# Antibody variants against a bdelloid BED-type domain

The target was a BED-type domain-containing protein from Bdelloidea, or possibly one domain of it: MPDSKKDIERKKKDMIEKLKSGELIAHAGPPLASHEFFWEHLSRIKYSNDQYQPFVQCQLCYEILSYSISNGTSTISSHVTNCLDKSNQIKKE

The starting binder was an antibody Fv: VH: QVQLQESGPGLVKPSQTLSLTCSFSGFSLGIGVYSFGWIRQPSGKGLEWLAHIGPLDATIYNPSLKSRLTISKDTSKNQVSLKITSVTAADTAVYFCAHETSGKRRFDYWGQGTLVTVSS VL: DIQMTQSTSSLSASVGDRVTITCRASQSIEGNLNWYQQKPGKAVKLLIYYASSLQSGVPSRFSGSGSGTDYTLTISSLQQEDFATYFCQQTYDYPWTFGQGTKLEIK

Predicted structure:
């Protein structure tokens, strides 16, 4: 059975706890071409045995975002752009 | 033009709370993507990263000091603060604040450091 | 935690020398490695980021190289102002960690 929205949110909450405990690792990604700026603001999530999870963490707000190679990057790119825009609006205040 | 300056108590007694403030200036308007960190250096020893705070007040801490640390930011005063509870002699060090543009993963500007001694 | 090891704690050299300082990570850090310069009483300076990228305002005699676990900082022709302590730092995983430092002293 595919995961429901409730199941995805439960997984994200569990991942936050495992990141706090050190069971999961949110590490810097590989170097990216400069035109893919959003990757410098994201961390990839894995267990210590290199089992990567289909999630990334935003380093601007620490939210967990769903990501897989098959889903493309539009959602994570939009999230990073929105966080950057929010940060700039706060400073203009 | 960018300047960071740490301010601290100099001397703190064991079991008390150590409070540090970093004042920053010289950043252009719209510095909302900046984050700040605290790093310390015990005498004759290496550097230890303590904590980060981002432009949206997201925080991350060195787990070796766990619940003893609190980093905060007051954008109206251009200040970043660090508190360390229940201090011991092991917390004696020079404390640095440093700036990072979020996601760039490097400390491009540092303060000069402030010495804090924990002694009875 | 990722340990960063600078095997040489102190290095003596003369003005004009080519100097190489090494740093080893306890696991691959995929080029997420910075170099800093520290002088007593002064703010720490970022020299190199992402293993080999030169920070703005840093003289071109400084260069960085390496990948995986092994990284180097090179000063191609040592100047009087380069006598300092040099630290590497990994930014691959939290907590970010530093090498113990290499003090570069005048011979």
């Amino acid at each position: 059975m595919p995961d429901s929205k409730k199941d995805i949110e439960r997984k994200k909450k569990d991942m936050i706890e495992k990141l706090k405990s050190g069971e999961l690792i949110a590490h810097a990604g590989p170097p990216l071409a400069s035109h893919e700026f959003f990757w410098e603001h994201l961390s990839r999530i894995k267990y210590s045995n290199d089992q990567y999870q289909p999630f990334v963490q935003c380093q601007l707000c620490y939210e967990i975002l769903s990501y897989s190679i098959s889903n493309g990057t539009s959602t994570i790119s939009s999230h990073v752009t929105n966080c950057l825009d929010k940060s700039n609006q706060i400073k203009k205040e | 033009q960018v300047q960071l300056q740490e301010s601290g108590p100099g001397l703190v007694k064991p079991s008390q709370t150590l409070s540090l403030t970093c004042s920053f200036s010289g950043f252009s308007l719209g510095i909302g993507v900046y984050s700040f960190g605290w790093i310390r250096q015990p005498s004759g020893k290496g550097l230890e990263w303590l904590a980060h705070i981002g432009p949206l007040d997201a925080t991350i801490y060195n787990p070796s000091l766990k619940s003893r640390l609190t980093i905060s930011k007051d954008t109206s005063k251009n200040q970043v603060s660090l508190k360390i509870t229940s201090v011991t002699a092991a917390d004696t060090a020079v404390y640095f604040c440093a700036h990072e543009t979020s996601g760039k993963r490097r400390f491009d500007y540092w303060g000069q450091g402030t010495l804090v001694t924990v002694s009875s | 935690d990722i340990q960063m090891t600078q095997s040489t704690s102190s290095l003596s050299a003369s003005v004009g020398d080519r100097v190489t300082i090494t740093c080893r990570a306890s696991q691959s850090i995929e080029g997420n490695l910075n170099w800093y310069q520290q002088k007593p009483g002064k703010a720490v300076k970022l020299l190199i980021y992402y293993a080999s990228s030169l920070q703005s305002g840093v003289p071109s005699r400084f260069s960085g190289s390496g990948s995986g676990t092994d990284y180097t900082l090179t000063i191609s022709s040592l100047q009087q102002e380069d006598f300092a302590t040099y630290f590497c730092q990994q930014t691959y995983d939290y907590p970010w960690t530093f090498g113990q430092g290499t003090k570069l002293e005048i011979k």

H: and L: mark the binder's heavy and light chains, and unprefixed residues belong to the target. Numbering runs sequentially along each chain. All structures and binding outcomes here were predicted, not measured.

In the starting model, CDR-H2 lay against Cys61 and Tyr62 and the helix carrying Cys83, Lys86 and Ser87. CDR-H3 reached Glu40 and His41, while CDR-L3 met His27 and Ala28. Each trial made one replacement in the best design so far, called the parent.

## The CDR-L3 contact

In trial 1, L:D93T gave a predicted interface likely better than the parent's. The aspartate had only grazed Ile25, Ala26 and His27, whereas threonine rested against Gly22, a loop residue that may suit an uncharged neighbour. The pose also shifted: H:Leu56 gained a backbone hydrogen bond with Leu60, and H:Lys104 lost its salt bridge to Glu40, so the benefit need not have been local. This variant became the parent.

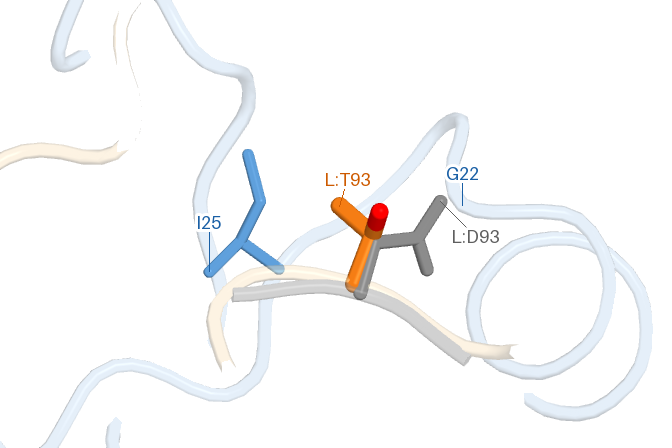
L:D93T near Gly22 and Ile25, with the old binder laid onto the new pose, the old side chain gray, the new one orange and target residues blue. Here and below, any dashes link polar atoms that lie close in one sampled model; the discussion ignores those that don't recur across predictions.

## CDR-H1 and the Ser87 helix

In trial 2, H:I31S appeared inconsequential for predicted binding. Isoleucine had only brushed Lys91, and serine made no lasting contact, so there was probably little to lose. The parent was kept.

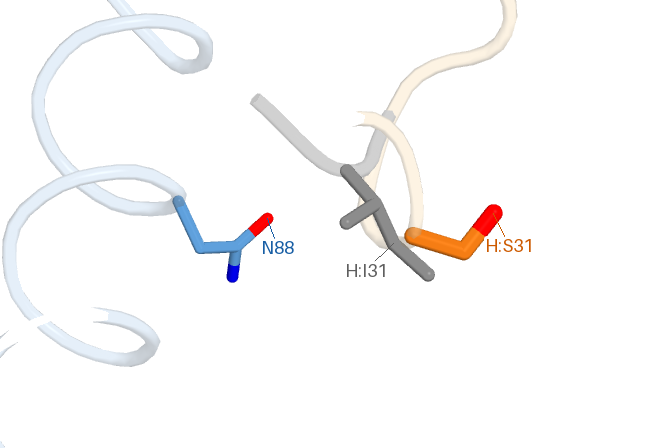
H:I31S beside the target's Asn88.

In trial 3, the modelled grip of H:G32N was looser than before. Both residues hydrogen-bonded to Ser87 through their own backbone, so the contacts did not explain the loss. Glycine stayed.

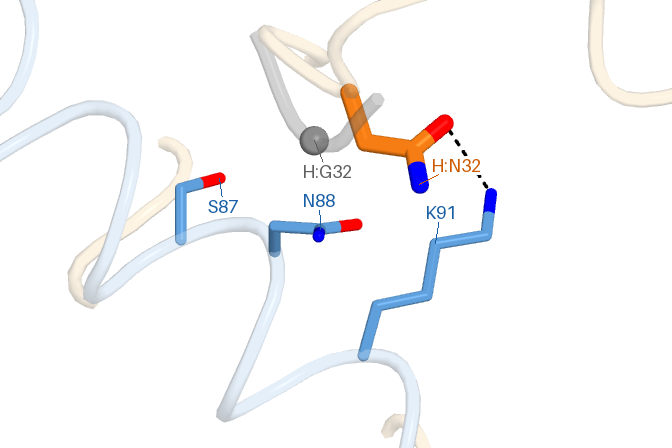
H:G32N with Ser87, Asn88 and Lys91.

## CDR-H2 against Cys61 and Tyr62

Trial 4 built H:A58V from the parent and gave a far weaker predicted binder. Alanine had nestled against Cys61 and Tyr62, but with valine the antibody could not be placed reliably. The branched side chain may have been too bulky for this spot, and it was not kept.

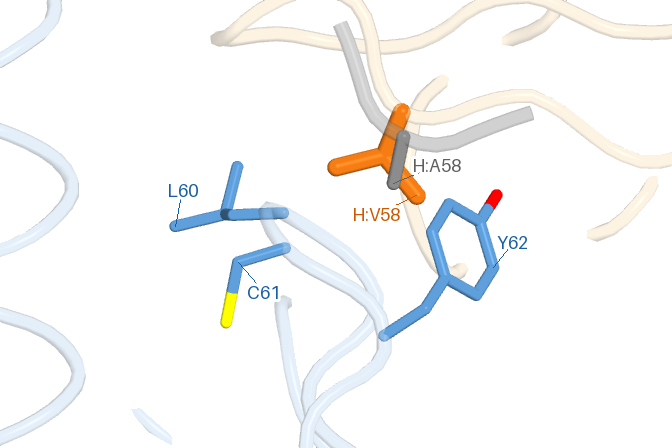
H:A58V with Leu60, Cys61 and Tyr62.

In trial 5, the computed interface of H:A58G was likely on a par with the parent's. Without the methyl group, only a glancing contact with Tyr62 remained. The pose shifted, losing the hydrogen bonds from H:Gly32 to Ser87 and H:Leu56 to Leu60, while new packing against Leu84, Ser87 and Glu40 perhaps compensated. Alanine was retained.

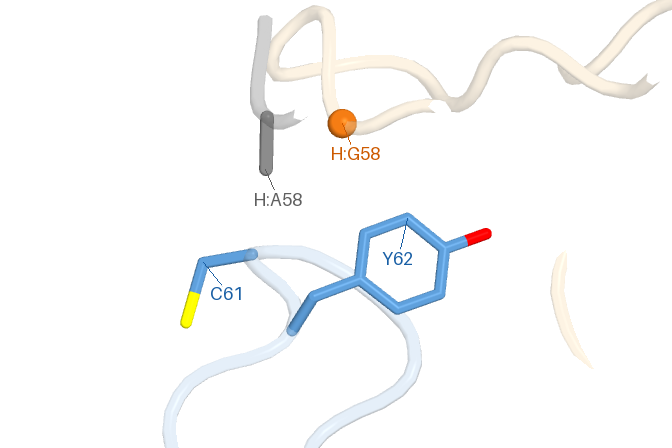
H:A58G beside Cys61 and Tyr62.

## Side chains in CDR-H1 and CDR-L3

In trial 6, H:F27M seemed to make no difference to predicted binding. Neither phenylalanine nor methionine engaged the target steadily from this CDR-H1 position, and the parent stood.

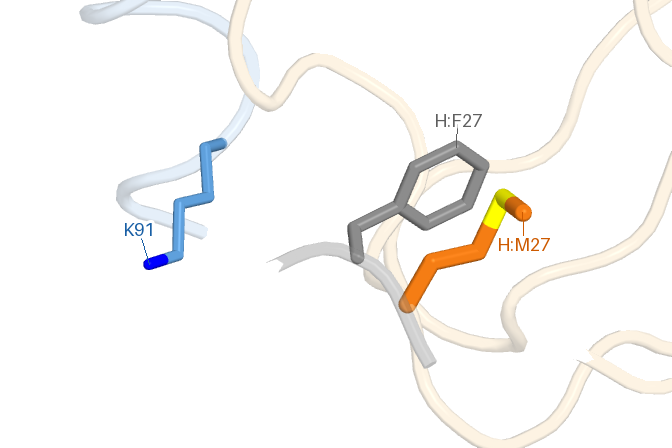
H:F27M with the target's Lys91.

In trial 7, the expected grip of L:T93H was about as tight as before. Histidine kept threonine's contact with Gly22 and also leaned on Ile25. A modest ring apparently fitted without adding an advantage, and threonine stayed.

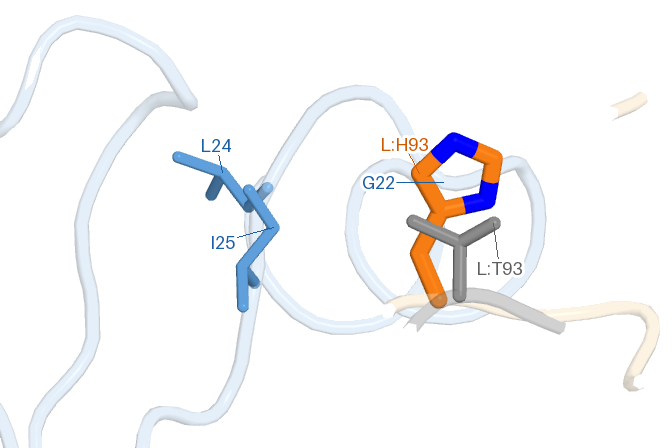
L:T93H with Gly22, Leu24 and Ile25.

Trial 8 introduced H:G32H, giving a binder predicted to be neither stronger nor weaker. Histidine preserved the backbone bond to Ser87 and reached Lys91, but H:Val33 lost contact with His41. These changes may have cancelled out, and the parent was unchanged.

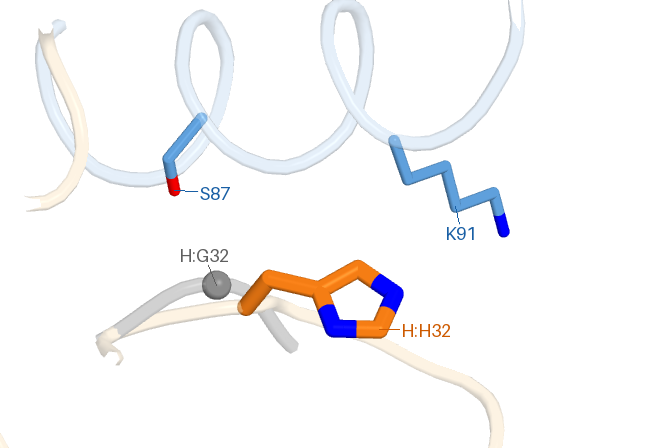
H:G32H near Ser87 and Lys91.

In trial 9, the modelled interface of H:G32F was likely worse than the parent's. The backbone bond survived, the ring lay against Ser87 and Asn88, and H:Lys104 regained its salt bridge to Glu40, but H:Leu56 came away from Cys61. Covering polar residues with a nonpolar ring may have been poor compensation for that lost packing. Glycine again stayed.

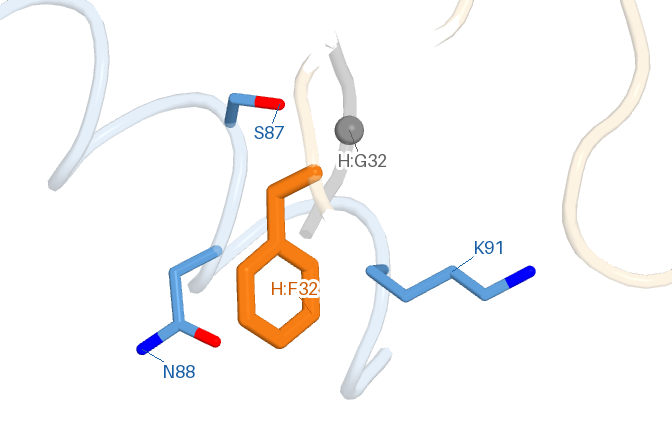
H:G32F with Ser87, Asn88 and Lys91.

In trial 10, L:T93W appeared severely detrimental to predicted binding. Threonine had sat against Gly22, whereas the tryptophan variant yielded no trustworthy arrangement of the complex and was dropped. Since histidine had been tolerated, the larger indole plausibly exceeded the available room.

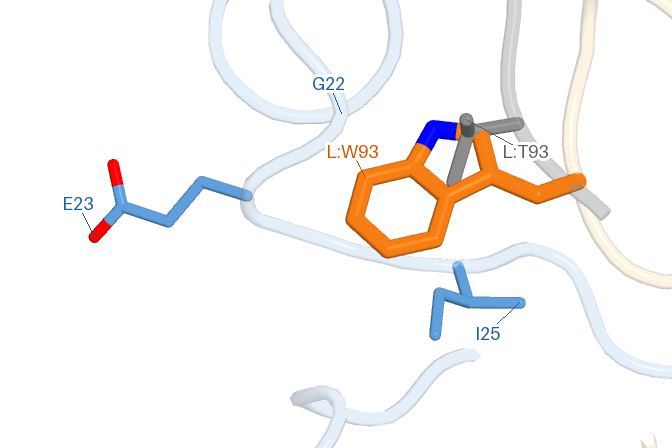
L:T93W with Gly22, Glu23 and Ile25.

## CDR-H2 along the Leu60 loop

In trial 11, the computed grip of H:G54L was looser than before. Leucine packed against Tyr62, which glycine had scarcely reached, but H:Leu56 lost its contact with Ser87. The extra bulk may have disturbed the seating of CDR-H2, and the replacement was set aside.

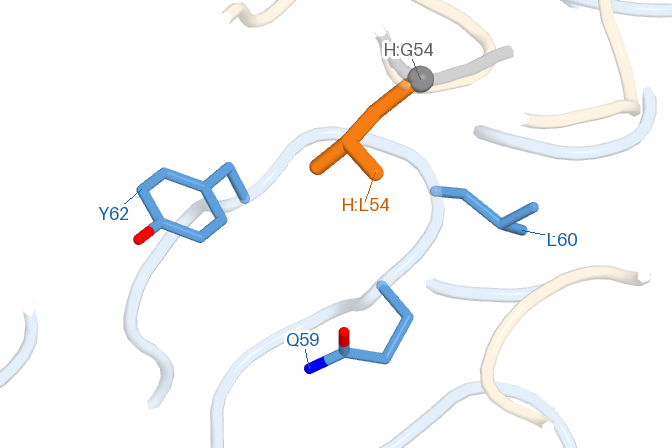
H:G54L with Gln59, Leu60 and Tyr62.

Trial 12 built H:G54S from the same parent and produced the stronger predicted binder. Serine also packed against Tyr62, and it added a hydrogen bond to the backbone of Leu60. The contrast with leucine suggested that small size and a hydroxyl group mattered more than simply reaching the tyrosine. This variant became the parent.

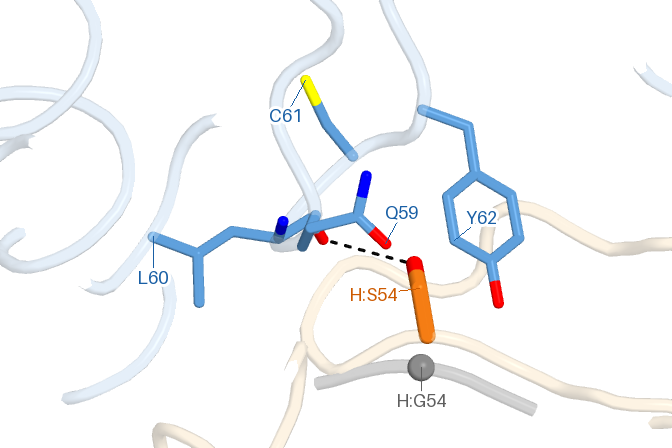
H:G54S with Gln59, Leu60, Cys61 and Tyr62.

## Across the heavy-chain loops

In trial 13, H:R106Y gave a predicted interface likely better than the parent's. Neither residue held a steady target contact from this CDR-H3 position, although the backbone of H:Ser28 gained a hydrogen bond to Lys91. Exchanging a positive charge for an aromatic ring may have acted indirectly on the loops, but the contacts left the cause unclear. The replacement was carried forward.

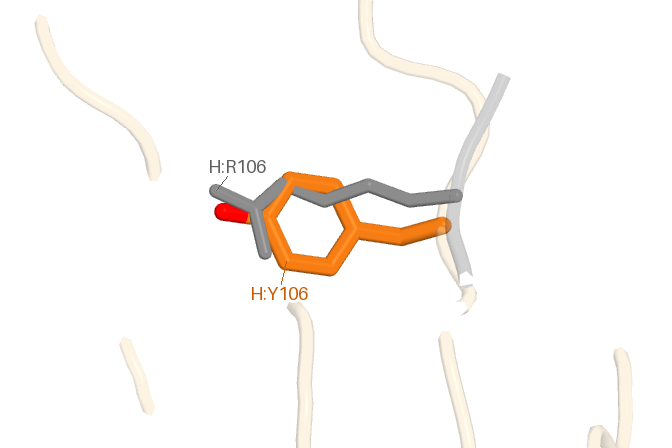
H:R106Y, with no target residue near enough to be drawn.

In trial 14, H:V33A appeared detrimental to modelled binding. Valine in CDR-H1 had packed against both His41 and Leu60, while alanine merely skimmed Ser87. Backbone hydrogen bonds from H:Ser28 to Lys91 and H:Gly32 to Asn88 also disappeared. Valine, which was kept, probably both filled space and steadied its loop.

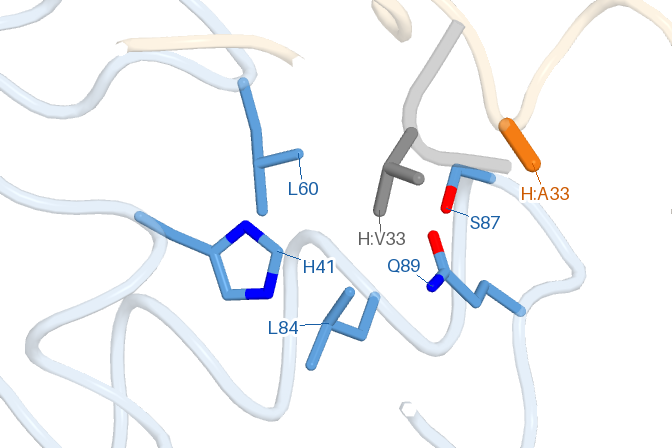
H:V33A with His41, Leu60, Leu84 and Ser87.

In trial 15, the predicted grip of H:P55Y was looser than before. Tyrosine kept proline's contact with Leu60 and added packing and a hydrogen bond to Ser87. However, the CDR-H1 backbone lost its bonds to Ser87, Asn88 and Lys91, suggesting that this large CDR-H2 side chain competed with it for the helix. Proline stayed.

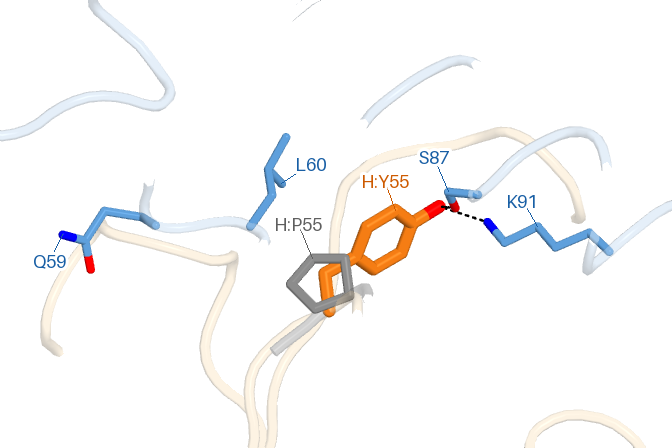
H:P55Y with Gln59, Leu60, Ser87 and Lys91.

Trial 16 made the reversion H:S54G in the parent and gave the weaker predicted binder. Glycine lost the hydrogen bond to Leu60 and hardly reached Tyr62. Although H:Ile31 now rested on Lys91, CDR-H1 lost its bonds to Asn88 and Lys91 and its packing against His41. Serine thus seemed to matter alongside H:Tyr106 too, and it was retained.

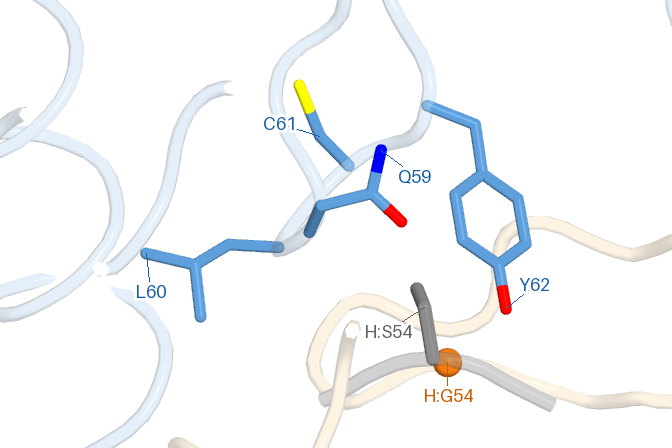
H:S54G with Gln59, Leu60, Cys61 and Tyr62.

## The whole interface

The top-ranked variant was L:D93T/H:G54S/H:R106Y. Its predicted binding was far better than the starting design's, and its interface was modelled with moderate confidence.

Its sequence was: VH: QVQLQESGPGLVKPSQTLSLTCSFSGFSLGIGVYSFGWIRQPSGKGLEWLAHISPLDATIYNPSLKSRLTISKDTSKNQVSLKITSVTAADTAVYFCAHETSGKRYFDYWGQGTLVTVSS VL: DIQMTQSTSSLSASVGDRVTITCRASQSIEGNLNWYQQKPGKAVKLLIYYASSLQSGVPSRFSGSGSGTDYTLTISSLQQEDFATYFCQQTYTYPWTFGQGTKLEIK

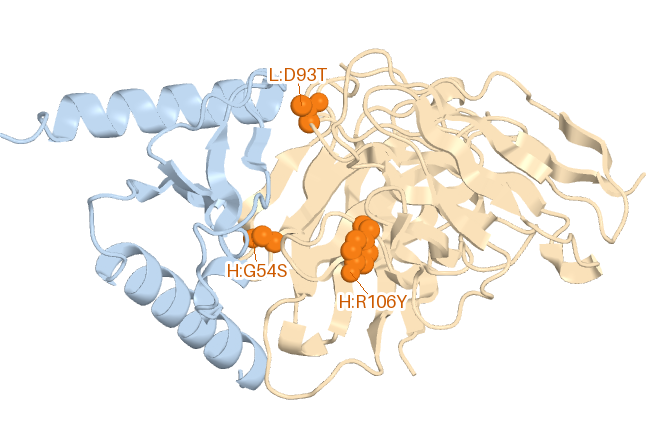
The final complex, with the target pale blue, the binder pale orange and side chains that differ from the start as orange spheres.

The predictions favored a binder anchored by CDR-H2 on Leu60, Cys61 and Tyr62. That meant a small hydrogen-bonding side chain at H:Ser54, compact proline at H:Pro55 and very little bulk at H:Ala58. The nonpolar H:Leu56 bridged this patch to the Ser87 helix, and H:Ile60 lay against Tyr62, though neither was varied.

In CDR-H1, the models favored the hydrophobic reach of H:Val33 toward His41 and Leu60, with the backbones of H:Ser28 and H:Gly32 bonding to the helix. Nothing tried improved on that glycine. In CDR-L3, L:Tyr92 covered Ile25 and His27, and an uncharged side chain of modest size suited L:Thr93. Tyrosine was preferred to arginine at H:106 despite having no steady contact.

The predictions argued against aspartate or tryptophan at L:93, asparagine or phenylalanine at H:32, trimming H:Val33, and bulky residues at H:54, H:55 or H:58. Extra contacts from a larger side chain did not pay when neighbouring residues lost theirs.